Side-chain edits in a nanobody directed at a bacterial GAF domain-containing protein

The site on this bacterial GAF domain-containing protein posed a problem of mixed chemistry. Its helices placed nonpolar side chains beside acidic and polar ones, so a binder had to cover hydrocarbon without stranding charged groups away from water. All structures and outcomes described here were computed, and none was measured.

Target sequence: MTTASSSASPVLSDIEQFSSLLERHGVHTALQYLNSRTSHRYTGIFRFDGDQLRNVALYDRRDPVNVVHGPDAPLEASYCILLTRQQSPLEITDAATDPRLSHLINKPVQSYCGVLIRDNEGRPFGSLCHFDTQRCQERTTDLPLMEAAADLLYNHLHPTDAK

Starting nanobody sequence: QVQLVESGGGLVQAGGSLRLSCVVSGSIPIDRIMGWYRQAPGKQRELVAAIIGNHAIYYVDSVKGRFTISKDNAKKTVYLQMNSLKPEDTADYFCNLLDLTRDRTEVWGQGTQVTVSS

Co-folded model of the target and the binder:
């Protein structure tokens, strides 16, 4: 008789839960799980395509059953450009007052938490993010989970054949 | 059949270094969830470090800055570089692979003993 994991780490348990949902139930359910852990309305996967940001998947907690897709956008006009520049997680709790966004005139997204999704060679593929049109009162505590989820999502979307 | 074989444990004085290796045999790629765990006498087994996919890395606080997990996909080997070892790092160290892409598959290695003398 064997027990499952004997890990004492809450973050690894969260990663295992995410991976199980992703592999058994797919991307939409996996995004719903991530979204349940934040106050943001949306959780999405975006792909960098030249100067464009393409939506790969979008979860909207106000419409949780429907698989939706958001619009594509110019990368330079998105908050994801900051991710590509700093190569590290980005959190914005109030876009109206954040000086990193002074280059943008229109800021319909008012809160954002994002990480890079990297390919197997470590190159930026896209982003995994939570976002909302309302400011966020709290910073997320989930950055380690989001970074692990980004790698697991990339592998799910680009499966490697077994030998 | 997938097997994990650890090596590199031994006796070392406080302040010293060891490098553990975990070789994965069989068909499962090591881009799943790979981890190093340890179990000291009278304690529960605890996670030390994990590498998830190809890039995401997690460490428990007590080893941050001292231990480094890495891997070599071509050799199907996961490493734990342990520097600035302390007597409280004394434990059996185990490699773990968790693959959830199909039926849940979890594999443990046999363990390798690390003893840090003061």

Residues were numbered sequentially along each chain, without an antibody scheme, and the binder's three variable loops are called CDR1, CDR2 and CDR3. Each mutant was built from and compared with the working design, meaning the best design up to that point.

1. For aspartate 31 to glutamate in CDR1 together with alanine 56 to phenylalanine in CDR2, the model expected binding to fall. Binder Asp31 had only grazed target Asn155, while Ala56 had rested on target Ala148 and hydrogen-bonded through its backbone to target Asp151. The mutant could not be placed reliably. A phenyl ring may have crowded that close approach, but the two effects were inseparable. Neither edit was kept.

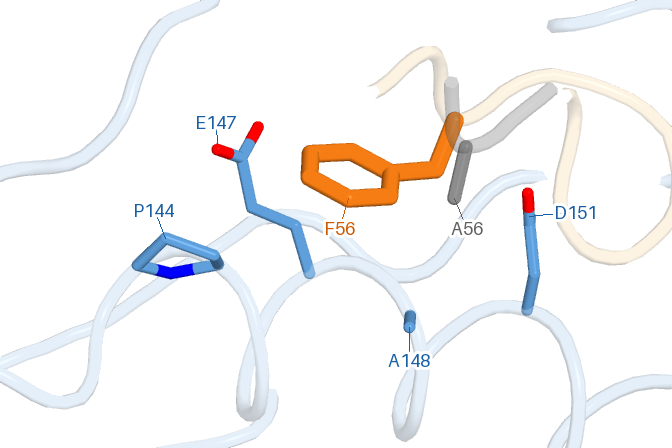
Alanine 56 to phenylalanine, with the old side chain gray, the new one orange, and target Pro144, Glu147, Ala148 and Asp151 blue. Dashes in these pictures mark polar contacts in a single prediction; the description keeps to bonds found in a majority of the models.

2. All told, the arginine 104 to serine mutant was predicted to bind far more weakly. In CDR3, Arg104 had formed a salt bridge with target Glu16, and without it no dependable binding arrangement emerged. Serine lacks both the charge and the reach for this pairing, which probably explained the loss. Arginine was retained.

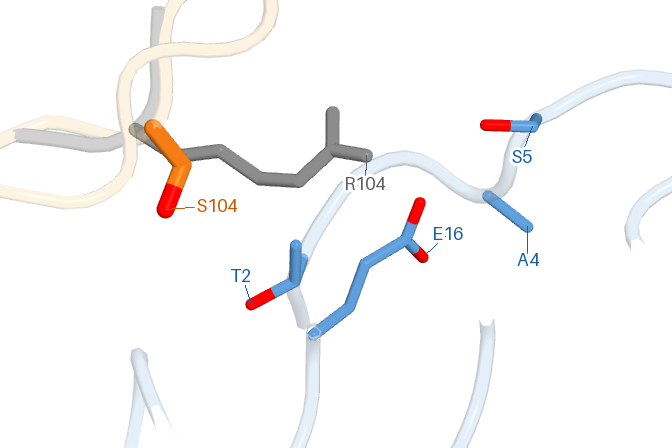
Arginine 104 to serine, with target Thr2, Ala4, Ser5 and Glu16.

3. Computed scoring of methionine 34 to leucine placed it about level with the working design. Neither residue at this CDR1 position made lasting contact with the target, consistent with a conservative hydrophobic exchange outside the interface. The edit was not carried forward.

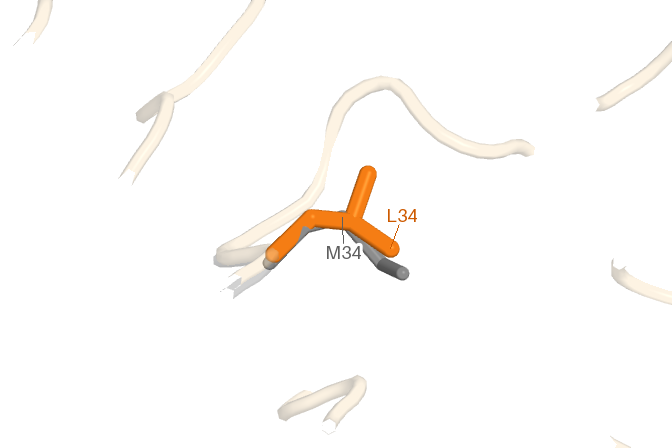
Methionine 34 to leucine, with no target residue near enough to draw.

4. Serine 27 to tyrosine made predicted binding stronger. This CDR1 position had no stable target contact before or after, but its neighbours gained some: binder Ile30 settled against target Asn155, and binder Asp31 met target Leu152 and hydrogen-bonded to Asn155. The aromatic ring may have acted indirectly by favoring a different loop shape. This mutant became the working design.

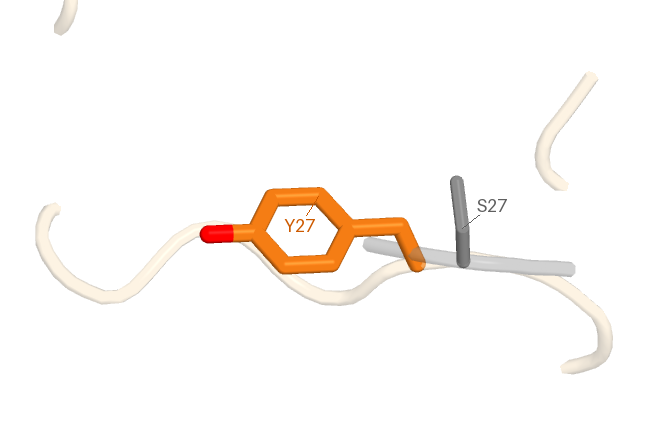
Serine 27 to tyrosine, with the old binder superimposed on the new pose and no target residue near enough to draw.

5. With isoleucine 33 to valine, the binder was predicted to grip the target less well. Both CDR1 side chains touched target Leu12. Elsewhere, binder Leu47 gained contact with target Ser9, but Ala56 lost its backbone hydrogen bond to target Asp151, Tyr58 left target Pro144, and Leu100 left target Ser19. Removing one carbon may have changed how the whole binder sat. Isoleucine stayed.

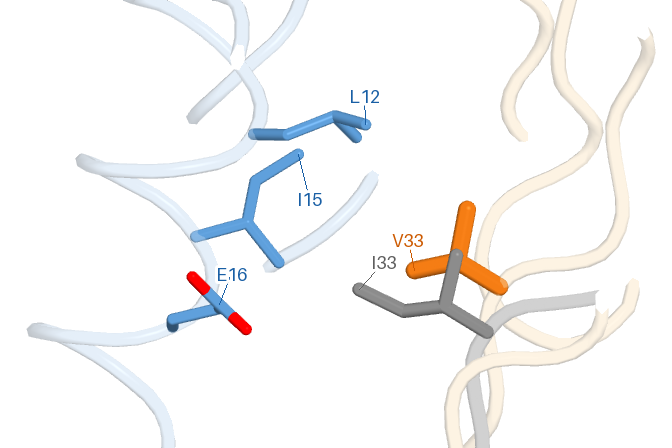
Isoleucine 33 to valine, with target Leu12, Ile15 and Glu16.

6. For tyrosine 58 to tryptophan, the model expected binding to fall sharply. In CDR2, Tyr58 had lain against both Val11 and Pro144 of the target, whereas tryptophan kept only Val11. The larger double ring apparently fitted these two nonpolar surfaces less well, and the edit was dropped.

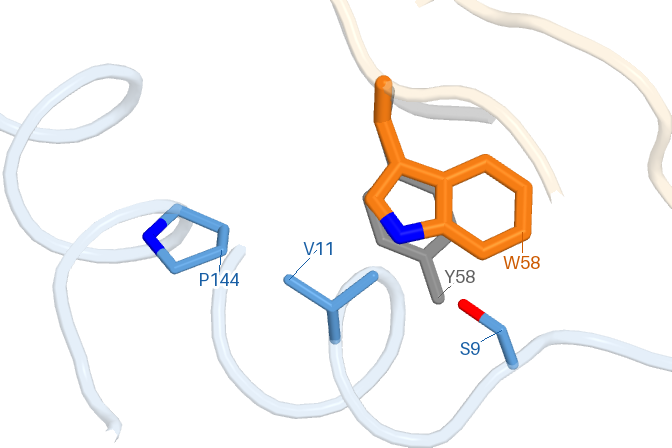
Tyrosine 58 to tryptophan, with target Ser9, Val11 and Pro144.

7. Overall, the isoleucine 30 to tyrosine mutant was predicted to bind about as well as the working design. The new CDR1 side chain preserved the contact with target Asn155 and also reached target Ala162. That extra packing near the end of the target chain seemed to be worth little, and the edit was not adopted.

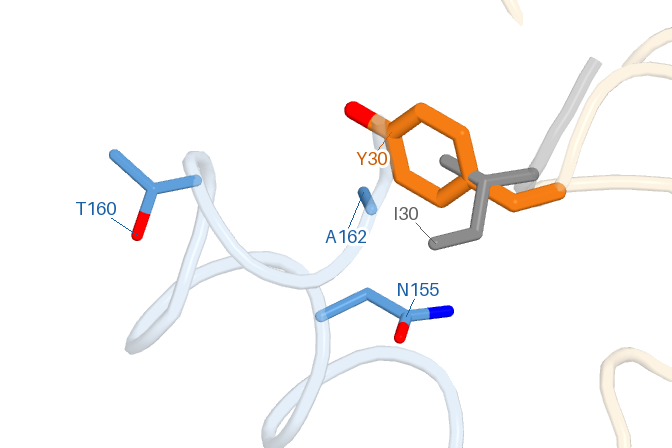
Isoleucine 30 to tyrosine, with target Asn155, Thr160 and Ala162.

8. Computed scoring of isoleucine 33 to tryptophan combined with histidine 55 to asparagine placed the mutant far below the working design. Binder Ile33 had contacted target Leu12. In CDR2, His55 had nestled against target Asn120, Gly122 and Asp151, with a hydrogen bond from its backbone to Asp151. The mutant's position on the target was uncertain. Excess bulk at 33, loss of the histidine ring, or both could have been responsible, and both edits were discarded.

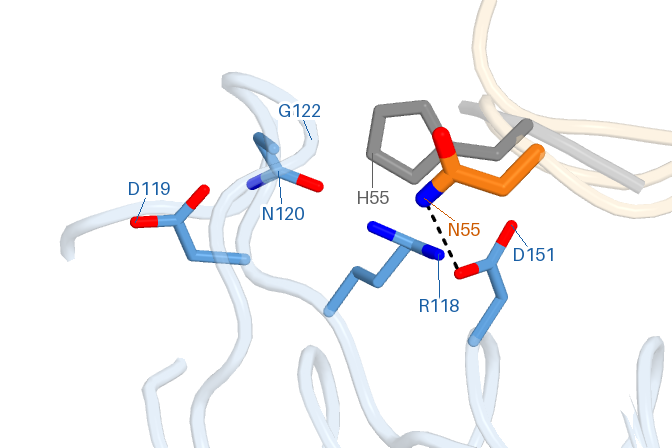
Histidine 55 to asparagine, with target Arg118, Asp119, Asn120, Gly122 and Asp151.

9. Threonine 101 to glutamate made modelled binding weaker. In CDR3, Thr101 had brushed target Glu23, while the glutamate found no consistent partner. Repulsion between the two carboxylates was a plausible cause, since the lost contact itself was marginal. Threonine was kept.

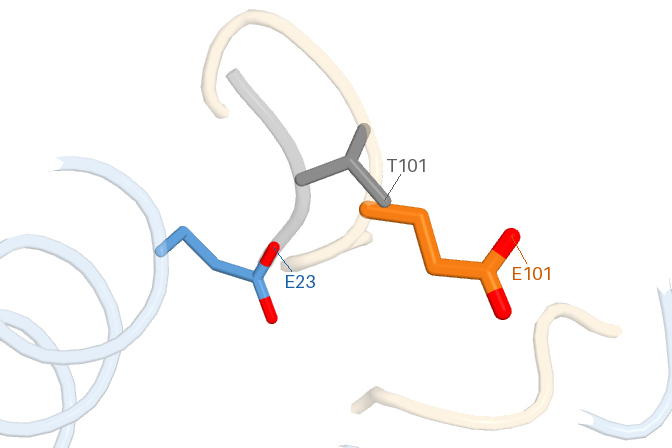
Threonine 101 to glutamate, with target Glu23.

10. With isoleucine 30 to arginine, the binder was predicted to grip the target better. Where isoleucine had simply leaned on target Asn155, arginine contacted Asn155 and Ala162 and hydrogen-bonded to the target backbone at Asn155 and His158. Binder framework residue Leu47 also picked up target Ser9. Because tyrosine had reached Ala162 without benefit, the hydrogen bonds from arginine's long side chain were the likelier source of the gain. This mutant, which also carried Tyr27, became the working design.

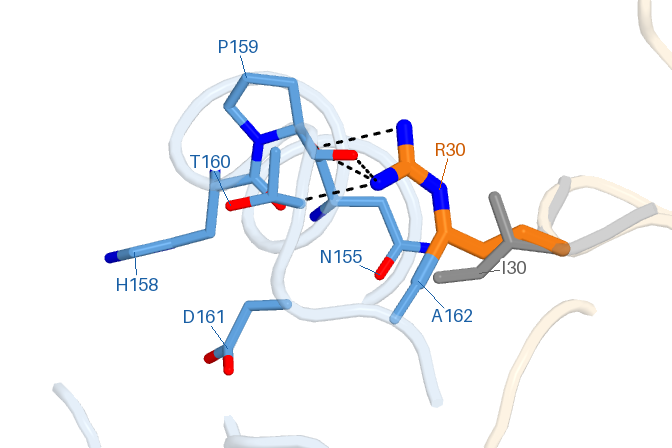
Isoleucine 30 to arginine, with target residues including Asn155, His158 and Ala162.

11. For isoleucine 33 to tyrosine, the model expected a large drop in binding. The ring still met target Leu12, but binder Arg102 in CDR3 no longer packed against target Glu23. Taken with the valine mutant, and less directly the tryptophan double mutant, this suggested a space closely matched to isoleucine in size and shape. The edit was rejected.

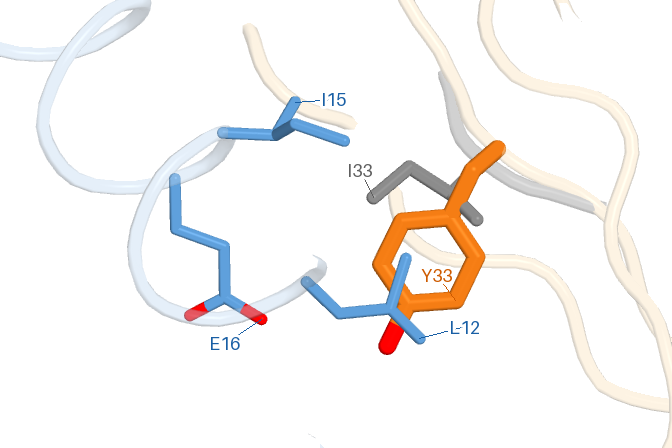
Isoleucine 33 to tyrosine, with target Leu12, Ile15 and Glu16.

12. All told, the asparagine 54 to arginine mutant showed little change in predicted binding. Both CDR2 residues hydrogen-bonded to target Asn120 and, through their backbone, to target Asp151. Arginine added packing against Asn120 and a hydrogen bond to target Asn155, perhaps offset by the cost of immobilizing a flexible side chain. Asparagine remained.

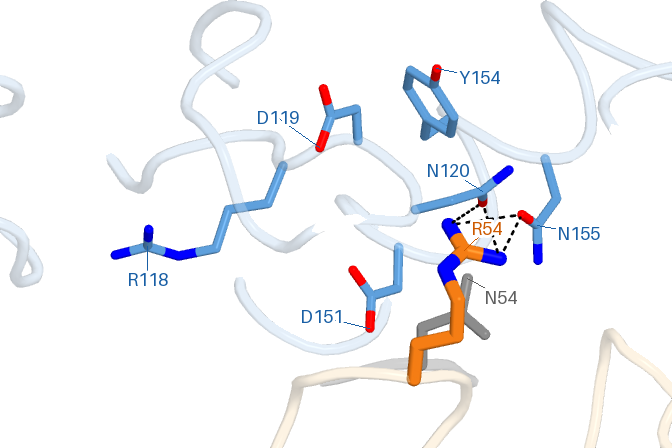
Asparagine 54 to arginine, with target residues including Asn120, Asp151 and Asn155.

13. Computed scoring of glutamate 106 to arginine left it roughly even with the working design. In CDR3, Glu106 had only skimmed target Ala4 and Ser6, whereas arginine formed a salt bridge with target Glu16. Binder Arg104 already paired with that carboxylate, so a second partner may have been redundant. The edit was not kept.

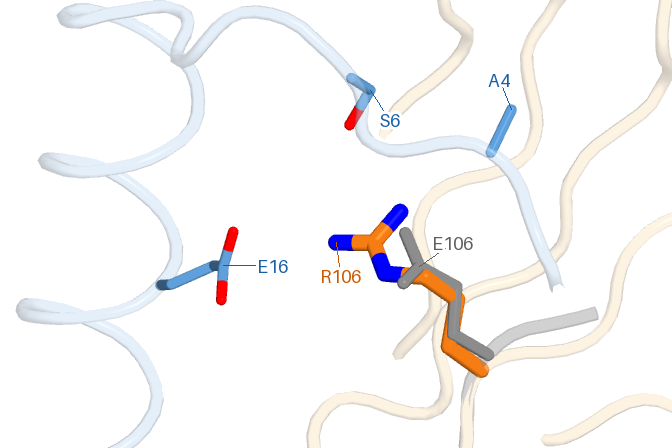
Glutamate 106 to arginine, with target Ala4, Ser6 and Glu16.

14. Isoleucine 52 to phenylalanine in CDR2, paired with arginine 102 to asparagine in CDR3, made predicted binding much weaker. Phenylalanine kept the contacts with target Ile15 and Ala148 and added Val11 and Leu12. Asparagine gave up the salt bridge, packing and backbone hydrogen bond that Arg102 had made with target Glu23. Elsewhere, binder Ile33 reached target Ile15, binder His55 traded a hydrogen bond to the backbone of target Asp119 for one to target Asp151, and binder Arg104 lost its bond to the backbone of target Glu16. Either edit could have driven the decline, and neither was retained.

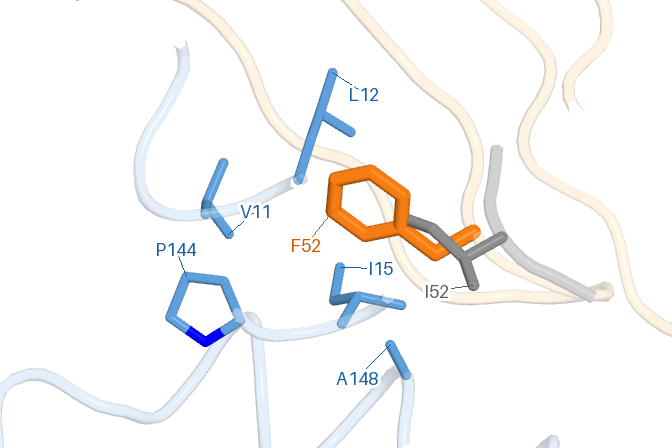
Isoleucine 52 to phenylalanine, with target Val11, Leu12, Ile15, Pro144 and Ala148.

15. With arginine 102 to methionine, the binder's modelled grip stayed about the same. Methionine lost the salt bridge to target Glu23 but preserved the packing and backbone hydrogen bond there, and also touched target Arg24. A long side chain therefore seemed to matter more than charge, a reading compatible with the shorter asparagine's loss of contact. Arginine stayed in the working design.

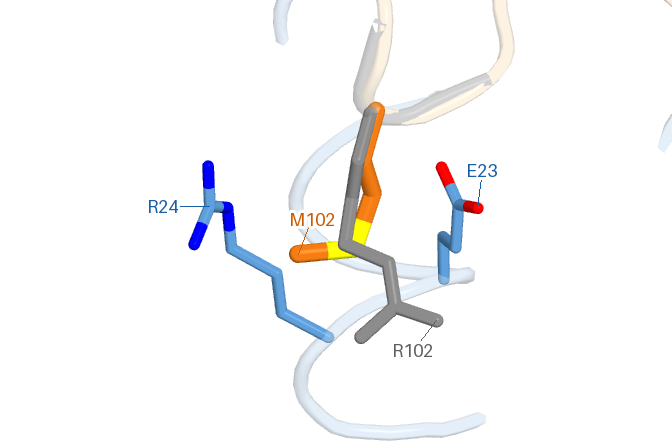
Arginine 102 to methionine, with target Glu23 and Arg24.

16. For alanine 56 to isoleucine, the model expected binding to fall steeply. Binder Ala56 had fitted against target Glu147 and Ala148 while its backbone hydrogen-bonded to target Asp151. Isoleucine kept only Glu147, and binder Arg30 lost its bond to the backbone of target Asn155. The branched side chain probably held CDR2 away from the helix, as phenylalanine may have done earlier. Alanine was retained.

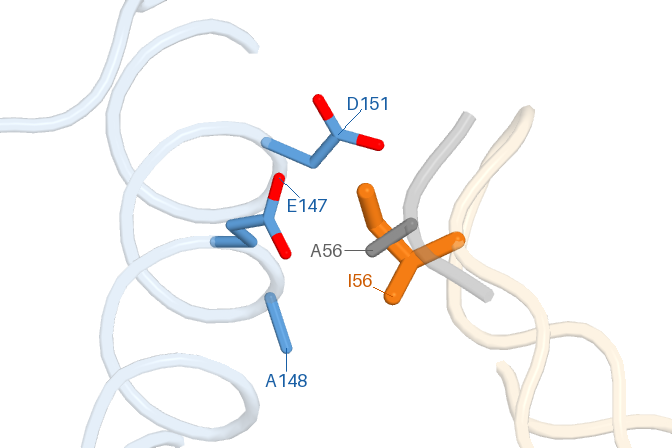
Alanine 56 to isoleucine, with target Glu147, Ala148 and Asp151.

17. Overall, the mutant combining glycine 53 to serine in CDR2 with leucine 98 to isoleucine in CDR3 was predicted to bind more strongly. Serine extended glycine's faint contact with target Asp151 to Leu152 and Asn155, and isoleucine lay against target Glu16 as leucine had. Hydrogen bonds were lost between the backbone of binder Asn54 and target Asp151, and between binder Arg104 and the backbone of target Glu16. The contacts did not explain the gain, and neither edit could be credited alone. Both were kept.

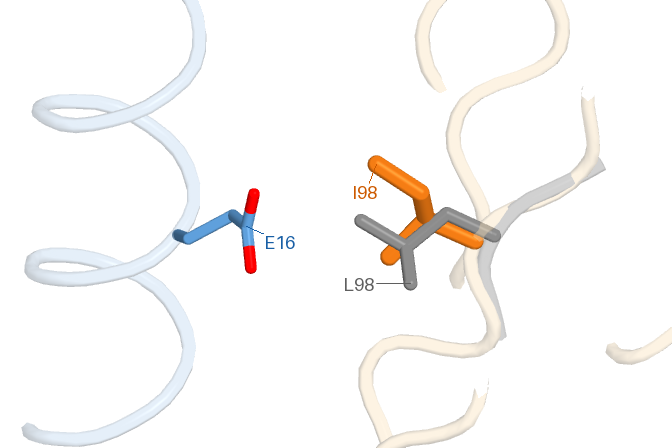
Leucine 98 to isoleucine, with target Glu16.

This last mutant was the best design overall. It carried serine 27 to tyrosine, isoleucine 30 to arginine, glycine 53 to serine and leucine 98 to isoleucine. Its predicted binding was far stronger than that of the starting nanobody, and its interface was modelled with confidence.

Final nanobody sequence: QVQLVESGGGLVQAGGSLRLSCVVSGYIPRDRIMGWYRQAPGKQRELVAAIISNHAIYYVDSVKGRFTISKDNAKKTVYLQMNSLKPEDTADYFCNLIDLTRDRTEVWGQGTQVTVSS

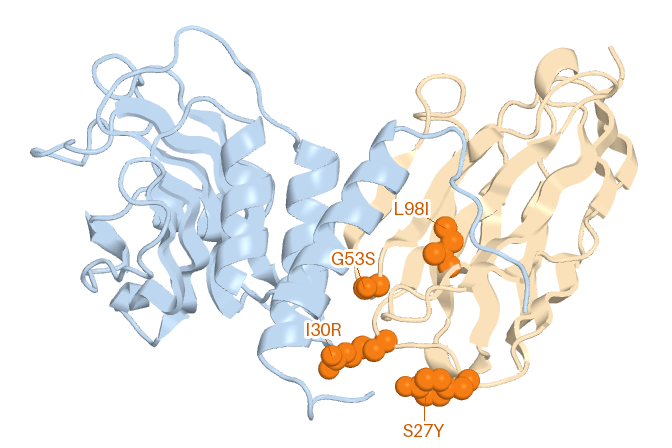
The whole final complex, with the target pale blue, the binder pale orange and side chains that differ from the start as orange spheres.

The predictions favored closely sized side chains over the target's nonpolar patch: binder Ile33 on target Leu12, Tyr58 on target Val11 and Pro144, and a small Ala56 on target Ala148, where the binder backbone could reach target Asp151. Binder Leu47, Ile52 and His55 also contributed contacts, although none was tested alone. Around this core, the predictions favored long hydrogen-bond donors, with binder Arg104 pairing with target Glu16 and Arg30 reaching the target backbone at Asn155 and His158. Binder position 102 accepted either arginine or methionine against target Glu23. In the binder, Tyr27 appeared to help indirectly, and Ser53 and Ile98 were supported only as a pair.

The predictions disfavored valine or tyrosine at binder position 33, added bulk at 56 or 58, serine in place of Arg104, and an acidic residue at 101 near target Glu23. Extra contacts alone were not enough, since binder Tyr30, Arg54 and Arg106 each added some without improving predicted binding.